Designing an antibody Fv against thioredoxin TrxB1_1

The target is thioredoxin TrxB1_1 from Actinomycetes, possibly one domain of it: MPTVSLNHDTFESTVTDNSLVLVDFWASYCRPCHAFAPTYERSAQTHPDVVHAKVDTQTEPALAAAAGVRSIPTVMAFRDGVLVITSPVPCPRPSSKT

The starting heavy chain (HC) and light chain (LC) are: VH: EVQLVESGGGLVKPGGSLKLSCTASGFSISSRHMSWVRQTPEKRLEWVAFIKRGGSKKYYPDTVKGRFTISRDNAENTLYLQMSSLKSEDTAIYYCARLLILGGHYWGLGTTLTVSS VL: DIQMTQSPSSLSASLGGRVTITCKASQDIYKNLAWYQHKPGKGPRLLIHYSGILIPGIPSRFSGSGSGRDYSFSISNLEPEDVATYYCLQLYSGASFGAGTKLELK

The target site combines helical stretches (Phe11 to Asp17 and Leu63 to Ala67), strand residues (Phe78 and Val82 to Val84) and loop residues (Gly68, Asp80 and Gly81). Numbering is sequential along each chain, and residues without HC or LC belong to the target. All structures and binding effects are computed, not measured, and may be mistaken. Each variant is compared with its parent, the best design so far.

What happens when LC tyrosine 30 goes to arginine and LC tyrosine 92 to glutamate? Predicted binding is reduced. Neither the starting design nor this variant docks convincingly, so contacts cannot explain why.

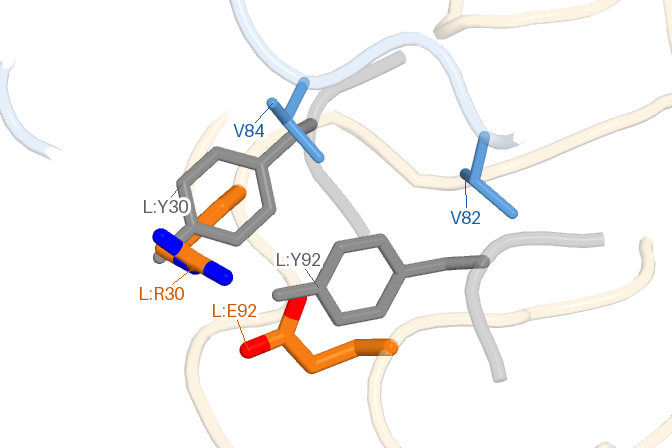
LC tyrosine 30 to arginine and tyrosine 92 to glutamate beside Val82 and Val84, with old side chains gray, new ones orange and target residues blue. Dashes in these pictures mark polar contacts in a single prediction; only those that persist from model to model count as bonds in the text.

What about HC histidine 33 to arginine with HC isoleucine 101 to valine? Predicted binding is essentially unchanged. The placement remains uncertain, and the starting design stays the parent.

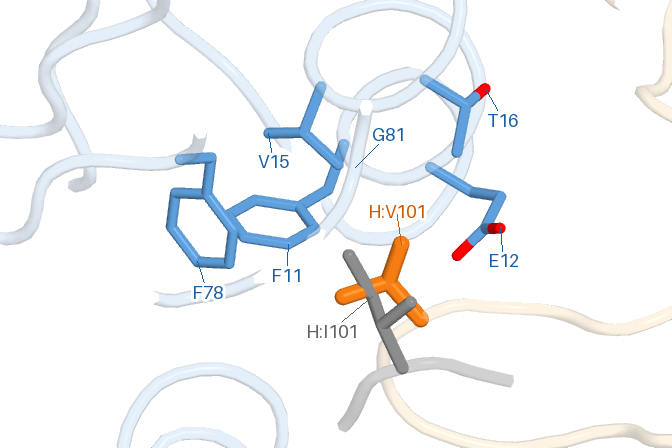
HC isoleucine 101 to valine, with Glu12, Val15 and Phe78.

How do HC arginine 53 to glutamate and LC isoleucine 53 to leucine fare? They come out behind in the prediction. One reverses a charge and the other reshapes a hydrophobic side chain, but there is still no reliable pose to interpret.

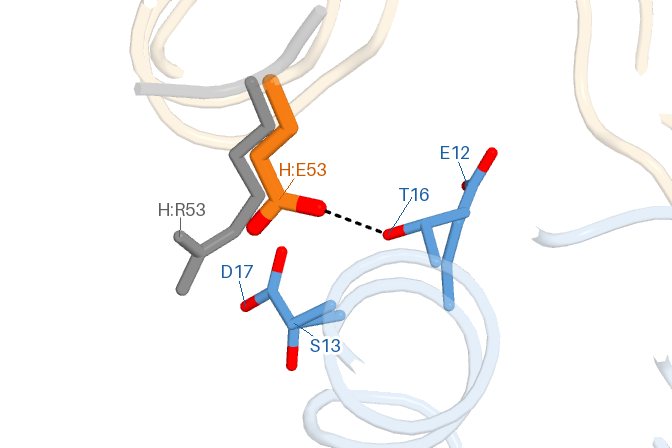
HC arginine 53 to glutamate, with Ser13, Thr16 and Asp17.

Suppose we combine HC leucine 100 to glutamate with HC isoleucine 101 to valine? Predicted binding is improved, and this becomes the parent. A defined pose emerges, with HC Val101 in CDR-H3 making a backbone hydrogen bond to Glu12 and resting against Glu12 and Phe78. HC Glu100 also lies against Glu12, although like charges should repel, so its contacts do not explain the gain. Valine brought no gain with its earlier partner, so the combination may matter.

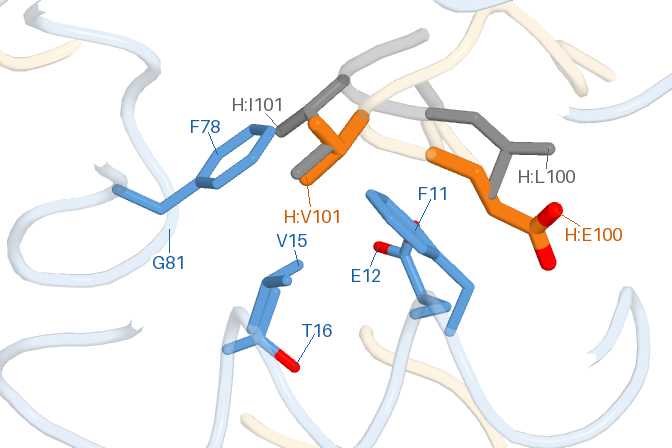
HC leucine 100 to glutamate and isoleucine 101 to valine, with Glu12 and Phe78.

What do LC tyrosine 30 to tryptophan and LC tyrosine 92 to tryptophan do? The pair is expected to hurt. LC position 30 loses its faint contact with Leu83 and Val84. LC Trp92 keeps Val82 and adds Val84, while HC Leu102 gains Phe78, but this extra packing does not rescue the variant.

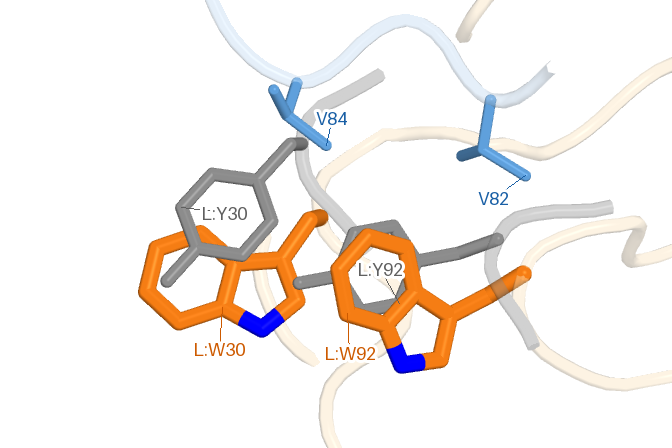
LC tyrosines 30 and 92 to tryptophan, with Val82 and Val84.

And HC arginine 32 to phenylalanine with HC histidine 33 to arginine? This variant comes out ahead in the prediction and is carried forward. In CDR-H1, HC Phe32 leans on Glu12, where arginine had no lasting contact. HC Arg33 still packs against Thr16 but trades histidine's hydrogen bond there for a salt bridge to Glu12. HC Lys52 also gains a salt bridge to Asp80. Pairing with these acidic residues plausibly contributes.

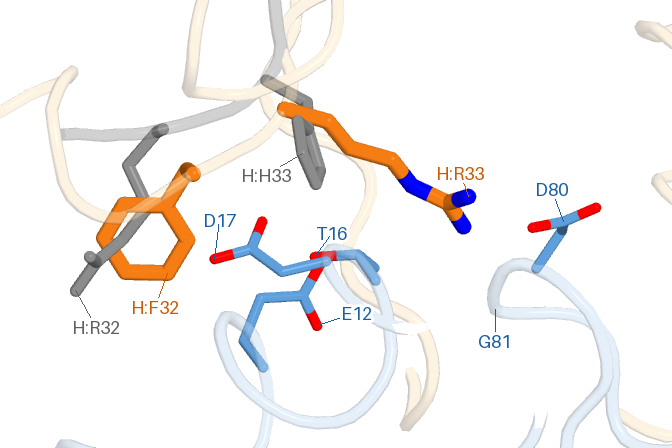
HC arginine 32 to phenylalanine and histidine 33 to arginine, with Glu12, Thr16 and Asp80.

What follows from HC arginine 53 to tryptophan with LC tyrosine 30 to leucine? Predicted binding barely moves, and the parent stays. HC Trp53 replaces the salt bridge to Asp17 with a hydrogen bond and loses Ser13. LC Leu30 reaches Val84, which tyrosine does not steadily touch in this parent. A loss and a gain may be cancelling.

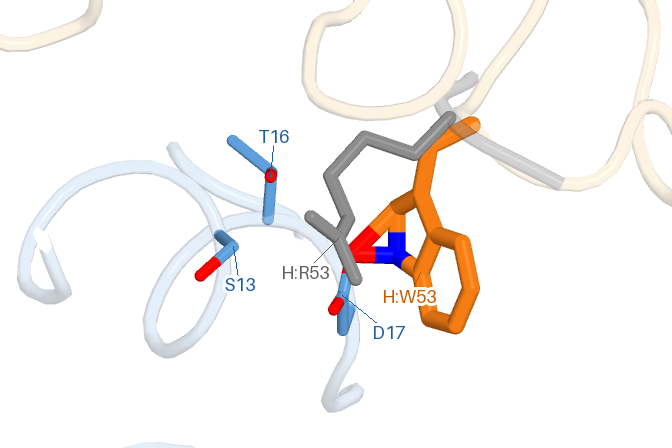
HC arginine 53 to tryptophan, with Ser13 and Asp17.

How about HC serine 31 to tyrosine and HC arginine 33 to tyrosine? Predicted binding is reduced. HC Tyr31 only grazes Glu12, where serine had no firm contact. HC Tyr33 keeps the Thr16 packing and hydrogen bonds to its backbone, but the salt bridge to Glu12 is gone, as is HC Lys52's own bond to that backbone. Neutral rings may suit this acidic patch less well.

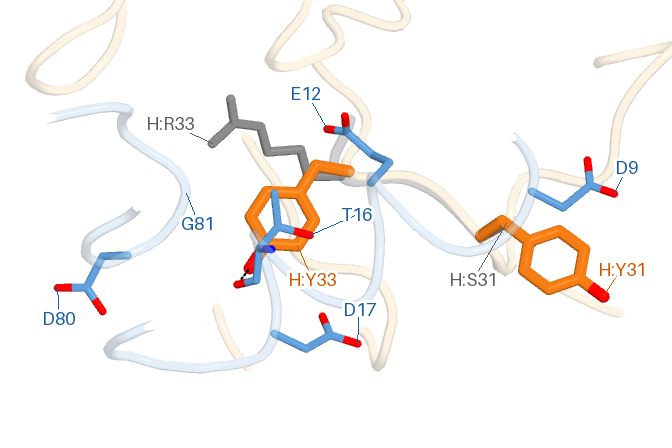
HC serine 31 and arginine 33 to tyrosine, with Glu12 and Thr16.

What if HC glycine 54 to aspartate accompanies LC tyrosine 30 to leucine? These mutations are expected to help, and both are kept. LC Leu30 again settles against Val84, a natural hydrophobic match. HC position 54 stays clear of the target before and after, while HC Lys52 loses its bonds to Asp80 and the Thr16 backbone. The leucine is the more visible explanation, but it is never tested alone.

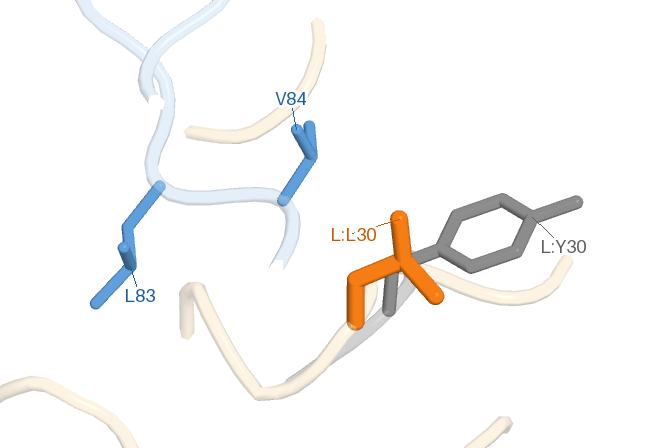
LC tyrosine 30 to leucine, with Leu83 and Val84.

Where do LC tyrosine 50 to valine and LC tyrosine 92 to isoleucine leave us? They fall far behind in the prediction. LC Ile92 still meets Val82, but LC Val50 loses the tyrosine's contact with Leu83, even as LC Asn32 gains one. Valine may be too short to reach that strand.

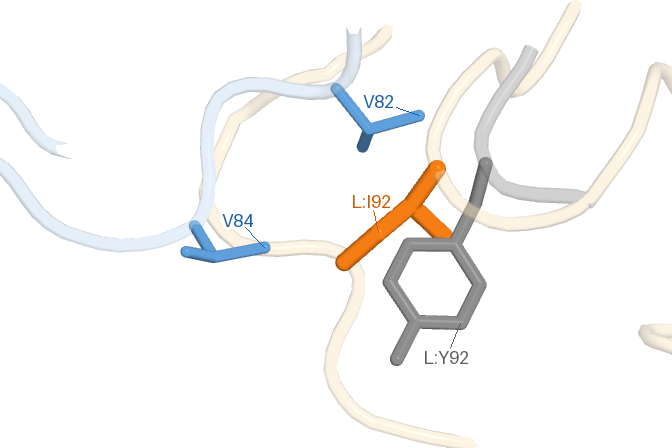
LC tyrosine 92 to isoleucine, with Val82 and Val84.

What comes of HC leucine 102 to threonine with LC leucine 30 to phenylalanine? Predicted binding is sharply reduced. HC Leu102 sits against Phe11, Ala66 and Ala67, and the smaller, polar threonine gives up Ala67. LC Phe30 merely brushes Val84, where leucine packed. Both mutations appear to loosen a hydrophobic fit.

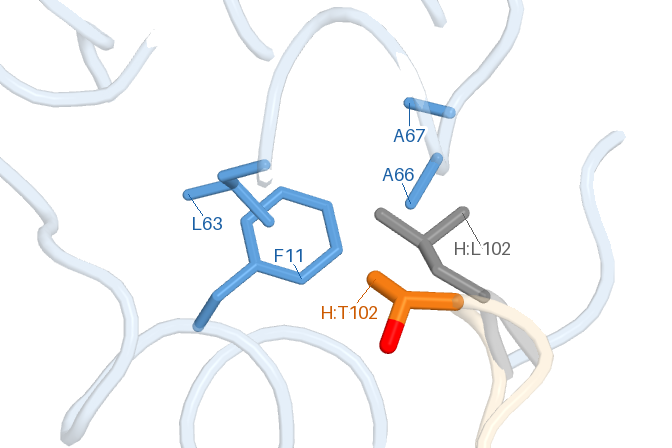
HC leucine 102 to threonine, with Phe11, Ala66 and Ala67.

Now what of HC phenylalanine 32 to glycine with LC tyrosine 50 to leucine? Predicted binding is improved, giving a new parent. HC Gly32 gives up the contact with Glu12, so the ring is evidently dispensable here. LC Leu50, longer than valine, holds on to Leu83, and HC Leu102 gains Leu63. The hydrophobic surfaces may be seating better, though neither mutation can be credited separately.

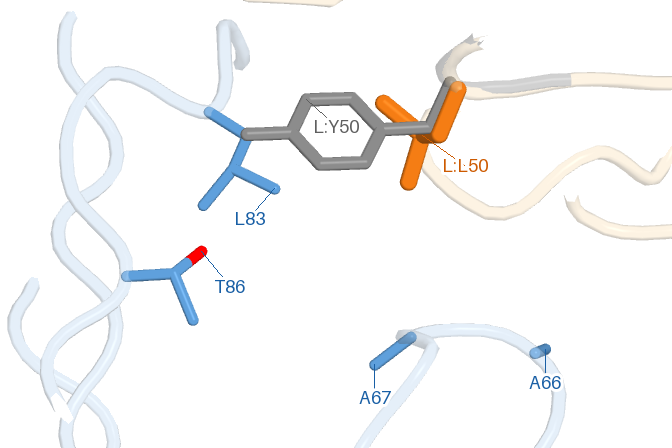
LC tyrosine 50 to leucine, with Ala66, Ala67 and Leu83.

How does the model treat HC arginine 53 to lysine with LC isoleucine 53 to glutamate? The pair is expected to hurt. HC Lys53 preserves the packing on Ser13 and Asp17 and the salt bridge to Asp17. LC Glu53 stays against Gly68 and adds a salt bridge to Arg70, while LC Leu50 gains Ala67. The contacts do not explain the loss, though shielding a charge from water can cost more than a salt bridge repays.

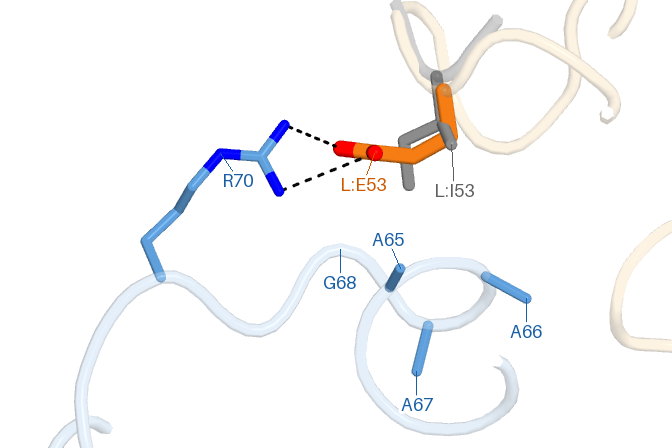
LC isoleucine 53 to glutamate, with Gly68 and Arg70.

And if HC arginine 53 to lysine comes with LC isoleucine 53 to alanine? Predicted binding drops steeply. HC Lys53 keeps its salt bridge but leaves Ser13, and LC Ala53 touches Ala66 instead of Gly68. LC Asn32 gains Leu83 and LC Leu50 gains Ala67, yet HC Arg33 loses Thr16, and HC Val101 loses Val15 and its hydrogen bond to Glu12. Because the previous variant shares the lysine, the extra drop points to alanine, whose small size may let the Fv shift.

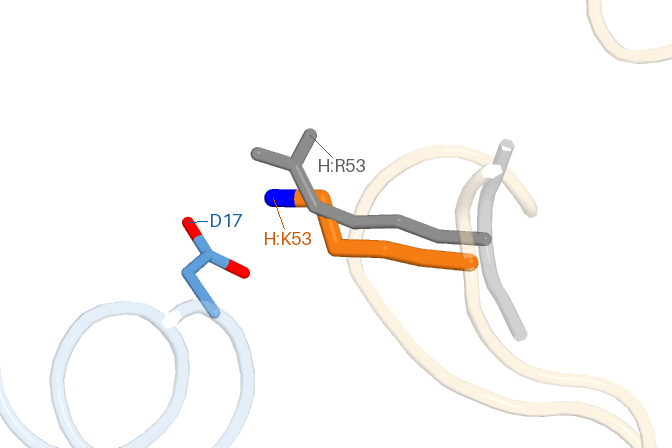
HC arginine 53 to lysine beside Asp17, with the old binder laid onto the new pose.

What about HC leucine 102 to isoleucine with LC leucine 91 to tyrosine? This variant is far behind in the prediction. HC Ile102 retains Phe11, Leu63 and Ala67 but exchanges Ala66 for Phe78, and LC Tyr91 loses leucine's light touch on Val82. Isoleucine's earlier branching or tyrosine's bulk could be responsible.

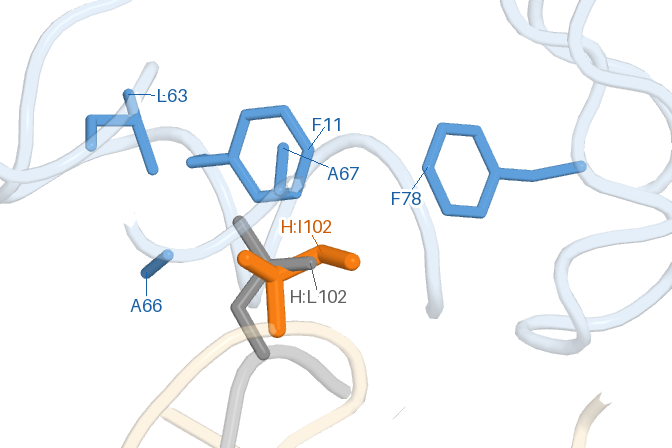
HC leucine 102 to isoleucine, with Phe11, Leu63, Ala66, Ala67 and Phe78.

The best design overall carries HC Gly32, Arg33, Asp54, Glu100 and Val101, with LC Leu30 and Leu50. It has a confident modelled interface and far better predicted binding than the start. Its sequences are: VH: EVQLVESGGGLVKPGGSLKLSCTASGFSISSGRMSWVRQTPEKRLEWVAFIKRDGSKKYYPDTVKGRFTISRDNAENTLYLQMSSLKSEDTAIYYCARLEVLGGHYWGLGTTLTVSS VL: DIQMTQSPSSLSASLGGRVTITCKASQDILKNLAWYQHKPGKGPRLLIHLSGILIPGIPSRFSGSGSGRDYSFSISNLEPEDVATYYCLQLYSGASFGAGTKLELK

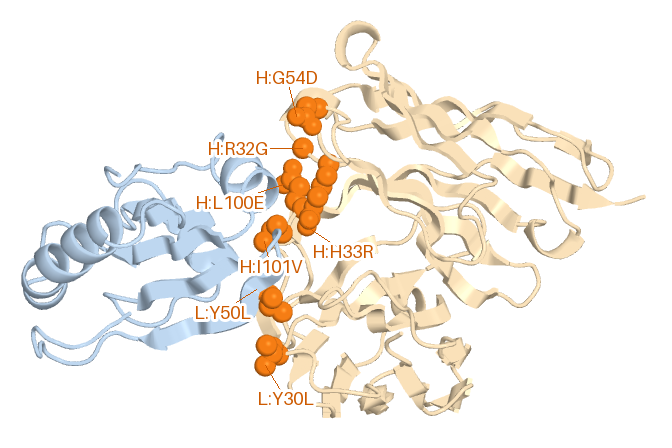
The final complex, with the target pale blue, the binder pale orange and side chains that differ from the start as orange spheres.

So what does this target want? The predictions favor a hydrophobic CDR-H3, with HC Leu102 against Phe11, Leu63, Ala66 and Ala67, and HC Val101 against Val15, Phe78 and Gly81 while bonding through the backbone to Glu12. Along the strand, they favor LC Tyr92 on Val82, LC Leu50 on Leu83 and LC Leu30 on Val84. LC Ile53 covers Gly68, and LC Asn32 and His49 hydrogen bond to the backbones of Leu83 and Ala66.

At the polar edge, they favor arginines: HC Arg53 pairs with Asp17, and HC Arg33 packs on Thr16, though its earlier salt bridge to Glu12 is absent from the final model. HC Glu100 is retained despite the neighboring like charge.

The predictions disfavor variants with large rings at LC 30, short side chains at LC 50 or 53, or replacements for HC Leu102 or LC Tyr92, and an added salt bridge guarantees nothing. Since the mutations come in pairs, each of these preferences remains an inference.